# Editing a minibinder against TusB

The target was TusB from Escherichia coli O157:H7: MLHTLHRSPWLTDFAALLRLLSEGDELLLLQDGVTAAVDGNRYLESLRNAPIKVYALNEDLIARGLTGQISNDIIPIDYTDFVRLTVKHSGQMAW

The starting design was a 90-residue minibinder: HSLKKIIRIIRIIRIIRMIEKKIAAVEKLIGKLEKDPNAKLSDEDYKQFEGFSFAKGISLSRLYYLRDALKKALESTEEILIEEINKEDN

In silico complex, binder last:
Amino acid sequence: MLHTLHRSPWLTDFAALLRLLSEGDELLLLQDGVTAAVDGNRYLESLRNAPIKVYALNEDLIARGLTGQISNDIIPIDYTDFVRLTVKHSGQMAW
Amino acid sequence: HSLKKIIRIIRIIRIIRMIEKKIAAVEKLIGKLEKDPNAKLSDEDYKQFEGFSFAKGISLSRLYYLRDALKKALESTEEILIEEINKEDN
């Protein structure tokens, strides 16, 4: 399952997102959701403990001036990588 | 063609449309700031990017960089769409 977070984590049911993450799932942070990648925030600790890789769309980081502030555990990707993720997984869920 | 291929094509088209909307919104902001570099952009101006609320006060130079990055992403993604359409199933 590919999960996409489109909103800031405090505006979404982040606990439900965490409960649905299983090994083999991936999470892509988009739009204001890239704020979950900022080093030192409480939502990042929960993602570090999850059994999945977490990505952030680089263009959304650029738009917000966040490119130098993301955790080393978050993998910045471009739209080509986003396409690869969306075709890799049979299912997709937006948050 | 398979259902899986159709789903992949639809998902790529959705990504293309996402990029196009972002380019249009960035170009609109550029136009406003070129006319008046001190313009106070409204919440409506940022809403078109859904979640640009943290980008309030974005500079013209960052908008140019973002526009150029999005245009490159659009071209690359359109190429991937064409490849996927022309790809033989297995």
């Amino acid at each position: 399952m590919l999960h996409t977070l489109h909103r800031s984590p405090w505006l979404t049911d982040f606990a439900a997102l965490l409960r649905l993450l299983s090994e083999g799932d991936e999470l892509l942070l988009l739009q204001d959701g890239v704020t979950a990648a900022v080093d030192g925030n409480r939502y990042l600790e929960s993602l570090r403990n999850a059994p999945i890789k977490v990505y952030a769309l680089n263009e959304d980081l650029i738009a917000r001036g966040l490119t130098g502030q993301i955790s080393n555990d978050i993998i910045p990707i471009d739209y080509t990588d986003f396409v690869r993720l969306t075709v890799k997984h049979s299912g997709q869920m937006a948050w | 063609h398979s259902l899986k291929k159709i789903i992949r094509i639809i998902r790529i088209i959705r990504i293309i449309r996402m990029i196009e909307k972002k380019i249009a919104a960035v170009e609109k902001l550029i136009g406003k700031l070129e006319k008046d570099p001190n313009a106070k952009l409204s919440d409506e101006d940022y809403k078109q990017f859904e979640g640009f609320s943290f980008a309030k006060g974005i500079s013209l130079s960052r908008l140019y960089y973002l526009r150029d990055a999005l245009k490159k992403a659009l071209e690359s993604t359109e190429e991937i769409l064409i490849e996927e359409i022309n790809k033989e199933d297995n």

The binder met the site with two helices and a loop. Its first helix lay on a largely nonpolar patch formed by target Y79, F82, V83, T86 and V87. Its second helix covered target E59, I62, A63 and Y79, while the loop reached toward target Q31, D32 and R64.

All structures and binding effects described here were predicted by computer, and none was measured in a laboratory. Each variant was built on the best design so far, called the baseline, and compared with it.

## The second helix and the loop

The first variant combined Q48Y and T77V. Binder Q48, in the loop, had no consistent target contact, while T77, in the second helix, only grazed target Y79 and V83. Predicted binding improved, and both edits entered the baseline.

V77 packed against those same target residues, Y48 found no partner, and the backbone of binder F49 gained a hydrogen bond to target R64. Replacing threonine's hydroxyl with a methyl plausibly suited the nonpolar patch, though neither edit was tested alone.

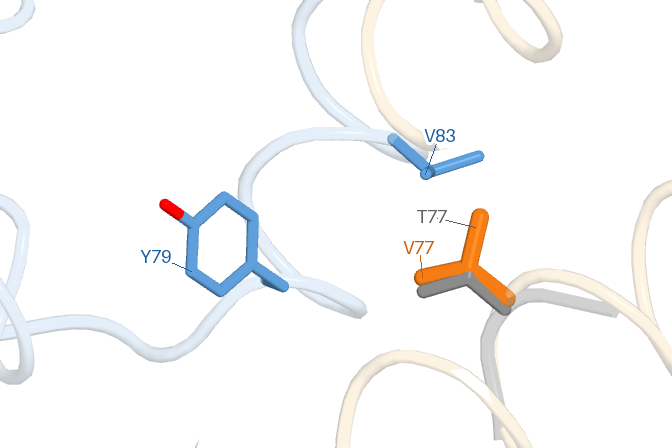
T77V beside target Y79 and V83, with the old side chain in gray, the new one in orange and target residues in blue. Each close-up shows one of several predicted models, with close polar atoms joined by dashes; the description keeps to bonds found in a majority of the models.

Next came L41G and S76V. Binder L41 was a loop residue without a lasting target contact, and S76, in the second helix, brushed target T80. The pair was expected to leave binding about unchanged, so the baseline stayed. G41 remained unengaged and V76 still only brushed T80. Backbone hydrogen bonds rearranged in the loop, with no apparent net benefit.

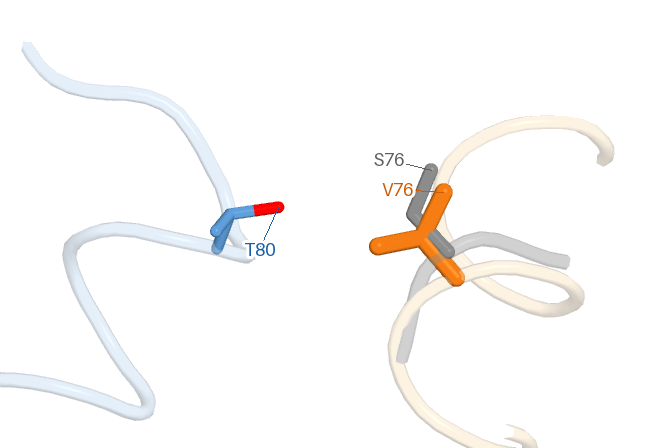
S76V beside target T80.

## Along the first helix

R11T replaced a binder arginine that lay against target T86 and hydrogen-bonded to the backbone of target T86, H89 and S90. Judged against the baseline, it conferred diminished binding in the model and was dropped. T11 kept the packing on T86 but none of the hydrogen bonds. Threonine was probably too short to reach the backbone groups that arginine had engaged.

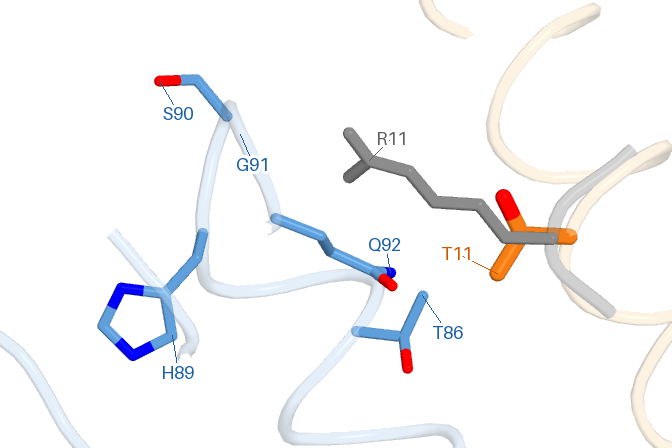
R11T with target T86, H89, S90, G91 and Q92.

Another variant joined R11N, K56T and V77W. Binder R11 made those backbone hydrogen bonds, loop residue K56 had no regular partner, and V77 rested on target Y79 and V83. Introducing the three edits greatly decreased predicted affinity, and they were discarded.

The binder could no longer be placed reliably, so contacts could not explain the result. Asparagine's short reach and tryptophan's bulk were both plausible causes.

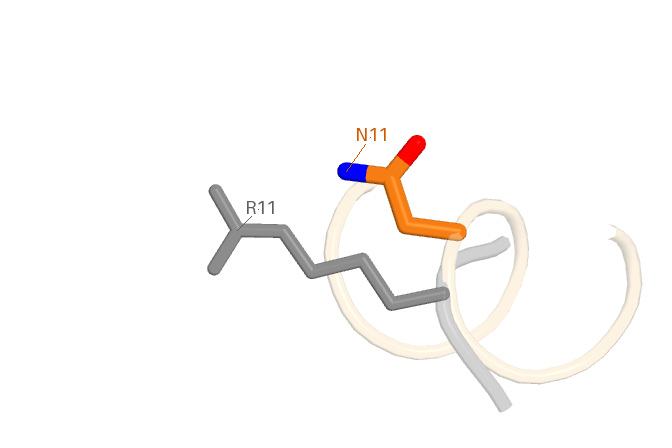
R11N, with the previous binder overlaid on the new pose.

M18T changed a first-helix methionine that leaned on target F82. Computed binding worsened, and M18 was retained. T18 lost F82 and only skimmed target Y79, suggesting that a long, flexible, nonpolar side chain was needed to span the gap.

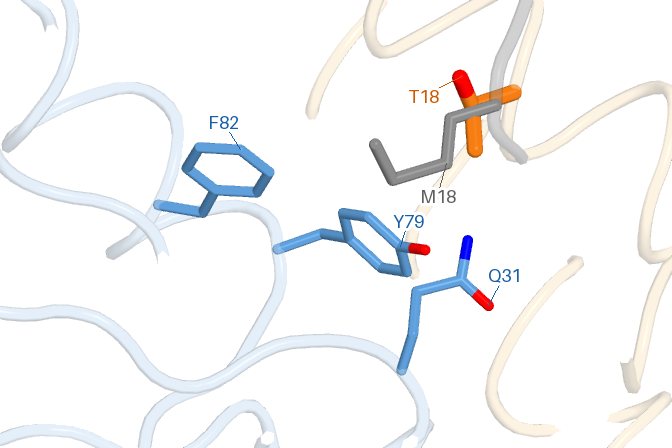
M18T with target Q31, Y79 and F82.

One helical turn along, K22F replaced a lysine that formed a salt bridge with target D60 and a hydrogen bond to target Y79. The edit was predicted to strengthen binding slightly and joined the baseline.

F22 packed against target E59 and A63. An exposed salt bridge often contributes little because water competes for both charges, so covering the nonpolar parts of these residues may have been a marginally better trade.

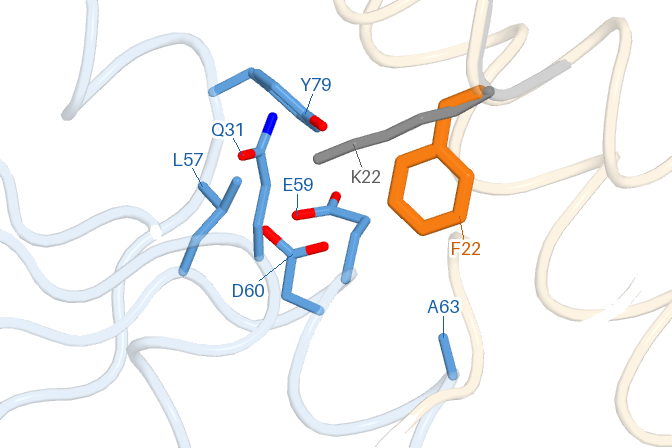
K22F with target residues including E59, D60, A63 and Y79.

## Around target E59, A63 and Y79

A69K and A73D were made together in the second helix, where A69 lightly touched target E59 and A73 sat against target Y79. Relative to the baseline, they conferred essentially no change in modelled binding and were not adopted.

K69 formed a salt bridge with E59. D73 kept the Y79 contact but brought its negative charge near target E59 and D78, so attraction and repulsion may have offset each other.

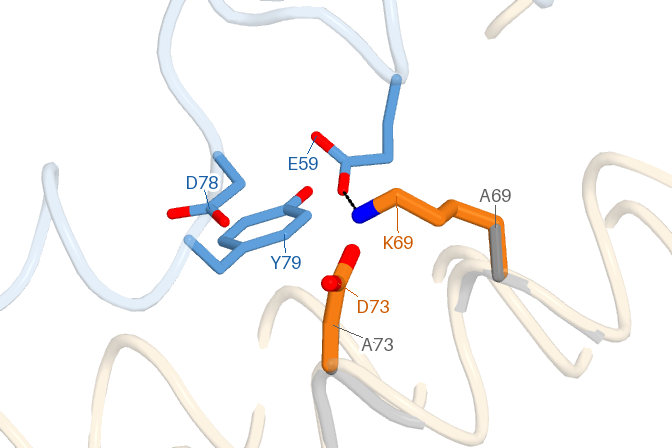
A73D and A69K with target E59, D78 and Y79.

The following variant carried L3I, A55P and R62D. In this baseline, neither L3 in the first helix nor A55 in the loop held a steady contact, while R62 in the second helix lay on target I62. Introducing the edits left predicted affinity about the same, and the baseline stood.

I3 stayed unengaged, P55 settled against target A63 and R64, and D62 lost touch with I62. The added loop packing may have balanced that loss.

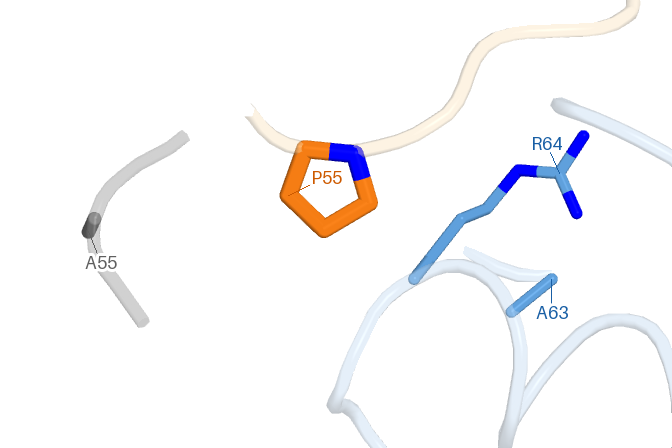
A55P beside target A63 and R64, with the previous binder overlaid on the new pose.

F22K, K32I and V77T combined two reversions with a first-helix edit. Binder F22 had contacted target E59 and A63, K32 had no stable partner, and V77 had contacted target Y79 and V83. Predicted binding worsened, and the variant was set aside.

K22 regained its salt bridge and hydrogen bond, I32 remained unengaged, and T77 packed only on V83. Binder R11 also shifted from target T86 toward G91 and Q92. Reduced nonpolar packing was a plausible cause, but no single edit could be blamed.

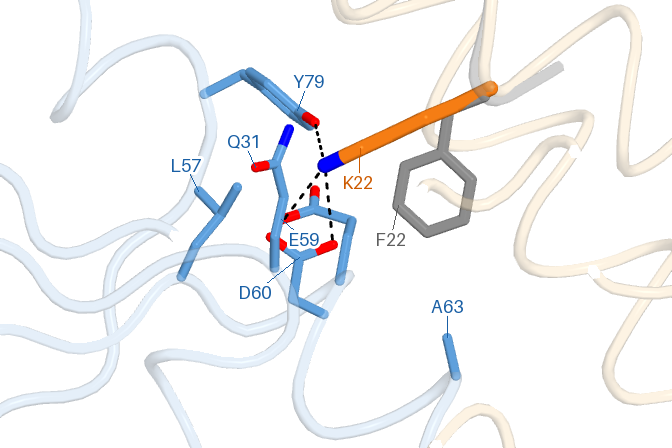
F22K with target residues including E59, D60, A63 and Y79.

K21R, V26T and A73H came next. Binder K21 and V26, in the first helix, lacked consistent target contacts, whereas A73 rested on target Y79. The combination was expected to weaken binding greatly and was rejected.

No dependable pose emerged. Histidine may have crowded Y79, or the other edits may have disturbed the binder's own fold, but there were no reliable contacts to decide between these explanations.

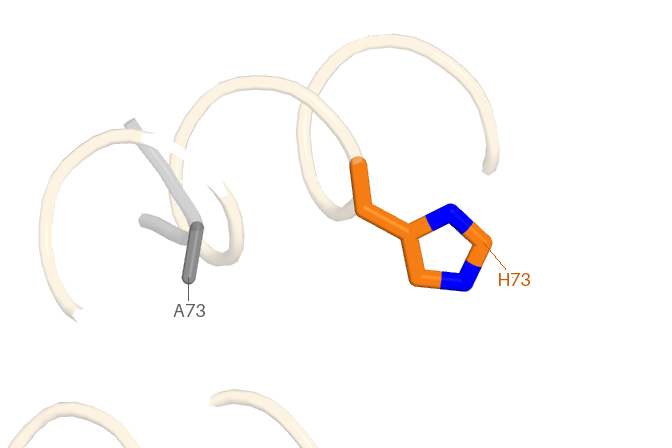
A73H, with the previous binder overlaid on the new pose.

A55D was then combined with A69K and A73D. Binder A55 had no lasting contact, A69 grazed target E59, and A73 lay on target Y79. Judged against the baseline, the trio conferred improved binding in the model, and all three edits were carried forward.

D55 made a backbone-to-backbone hydrogen bond with target A63 and packed against target R64 and G65. K69 now formed salt bridges with both target E59 and D78, although D73 remained near those same acids. Binder S53 also gained a hydrogen bond to target D32. Because the two helix edits alone had been neutral, A55D appeared to make the difference here, perhaps by settling the loop beside the positively charged R64.

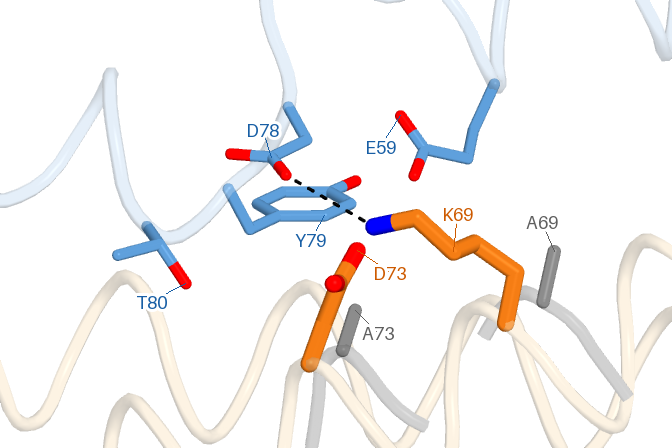
A73D and A69K with target E59, D78, Y79 and T80.

## The target's V83 patch and A63 edge

V77Y enlarged the binder valine that sat on target Y79 and V83. Introducing it sharply decreased predicted affinity, so valine stayed.

Y77 still touched both residues and added a hydrogen bond to the backbone of Y79. However, the pose shifted, and binder I12 and I15 lost their contacts with target V83 and T86, respectively. The ring was probably too large, which would also fit the earlier variant containing V77W. A residue can gain a contact while the interface as a whole suffers.

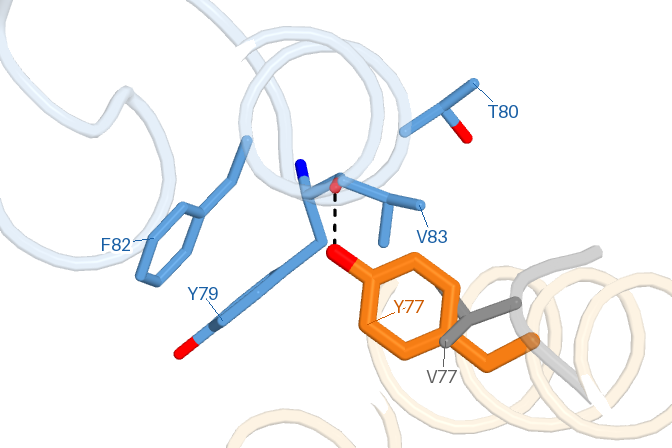
V77Y with target Y79, T80, F82 and V83.

D55A and V77T restored two starting residues. Binder D55 had engaged target A63, R64 and G65, and V77 had covered target Y79 and V83. Computed binding roughly held, and the baseline was kept.

A55 preserved the backbone hydrogen bond to A63 and the packing on R64, while T77 retained only V83. That hydrogen bond evidently did not require aspartate. The result tempered the earlier readings, since neither D55 nor V77 appeared essential in this background.

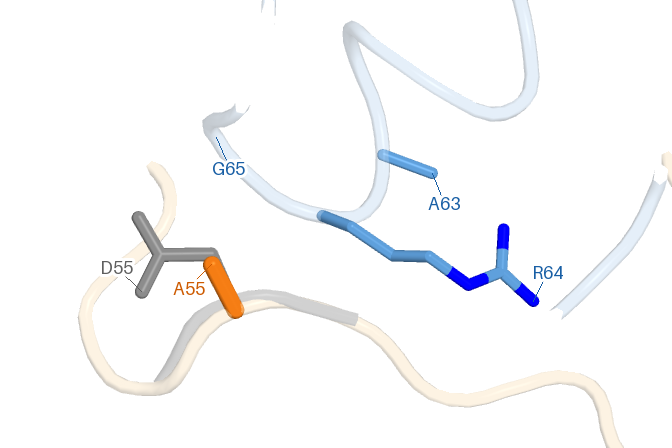
D55A with target A63, R64 and G65.

F22R was paired with D55L. Binder F22 by now touched target E59, D60, A63 and Y79, and D55 lay along target A63, R64 and G65. The pair was predicted to weaken binding and was not kept.

R22 formed a salt bridge with D60 and both packed against and hydrogen-bonded to Y79. L55 touched only A63 and lacked the backbone hydrogen bond. Either edit could have been responsible, though the result agreed with the earlier slight preference for phenylalanine over a positive residue.

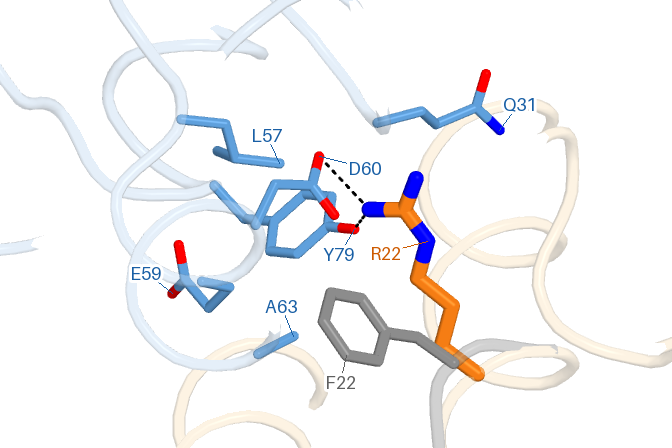
F22R with target residues including E59, D60, A63 and Y79.

## The whole interface

The best design carried K22F, Q48Y, A55D, A69K, A73D and T77V. Its interface was modelled with confidence, and its predicted binding was far better than that of the starting design.

Its sequence was: HSLKKIIRIIRIIRIIRMIEKFIAAVEKLIGKLEKDPNAKLSDEDYKYFEGFSFDKGISLSRLYYLRDKLKKDLESVEEILIEEINKEDN

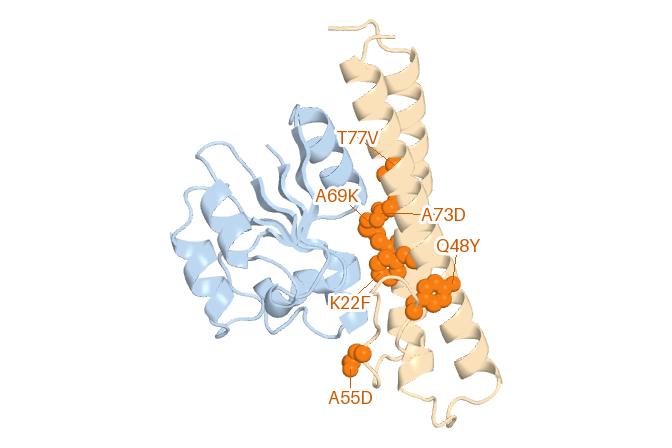
The final complex, with the target in pale blue, the binder in pale orange and side chains that differ from the start as orange spheres.

The predictions favored a nonpolar binder face over target Y79, F82 and V83, supplied by I12, I15, M18, I19, L70, V77 and I80, though of these only positions 18 and 77 were varied. Single edits supported a long hydrogen-bond donor, arginine, at binder position 11, a long nonpolar side chain at 18 and, slightly, phenylalanine at 22. Position 77 suited a compact residue such as valine, with threonine tolerated in one background.

The models also favored a loop lying along target A63 to G65, together with binder K69 reaching target E59 and D78. That benefit appeared only in combination, and binder D73 was never shown to help by itself. The predictions argued against shortening binder residues 11 or 18, against a bulky aromatic at 77 and, less certainly, against histidine at 73 or leucine at 55.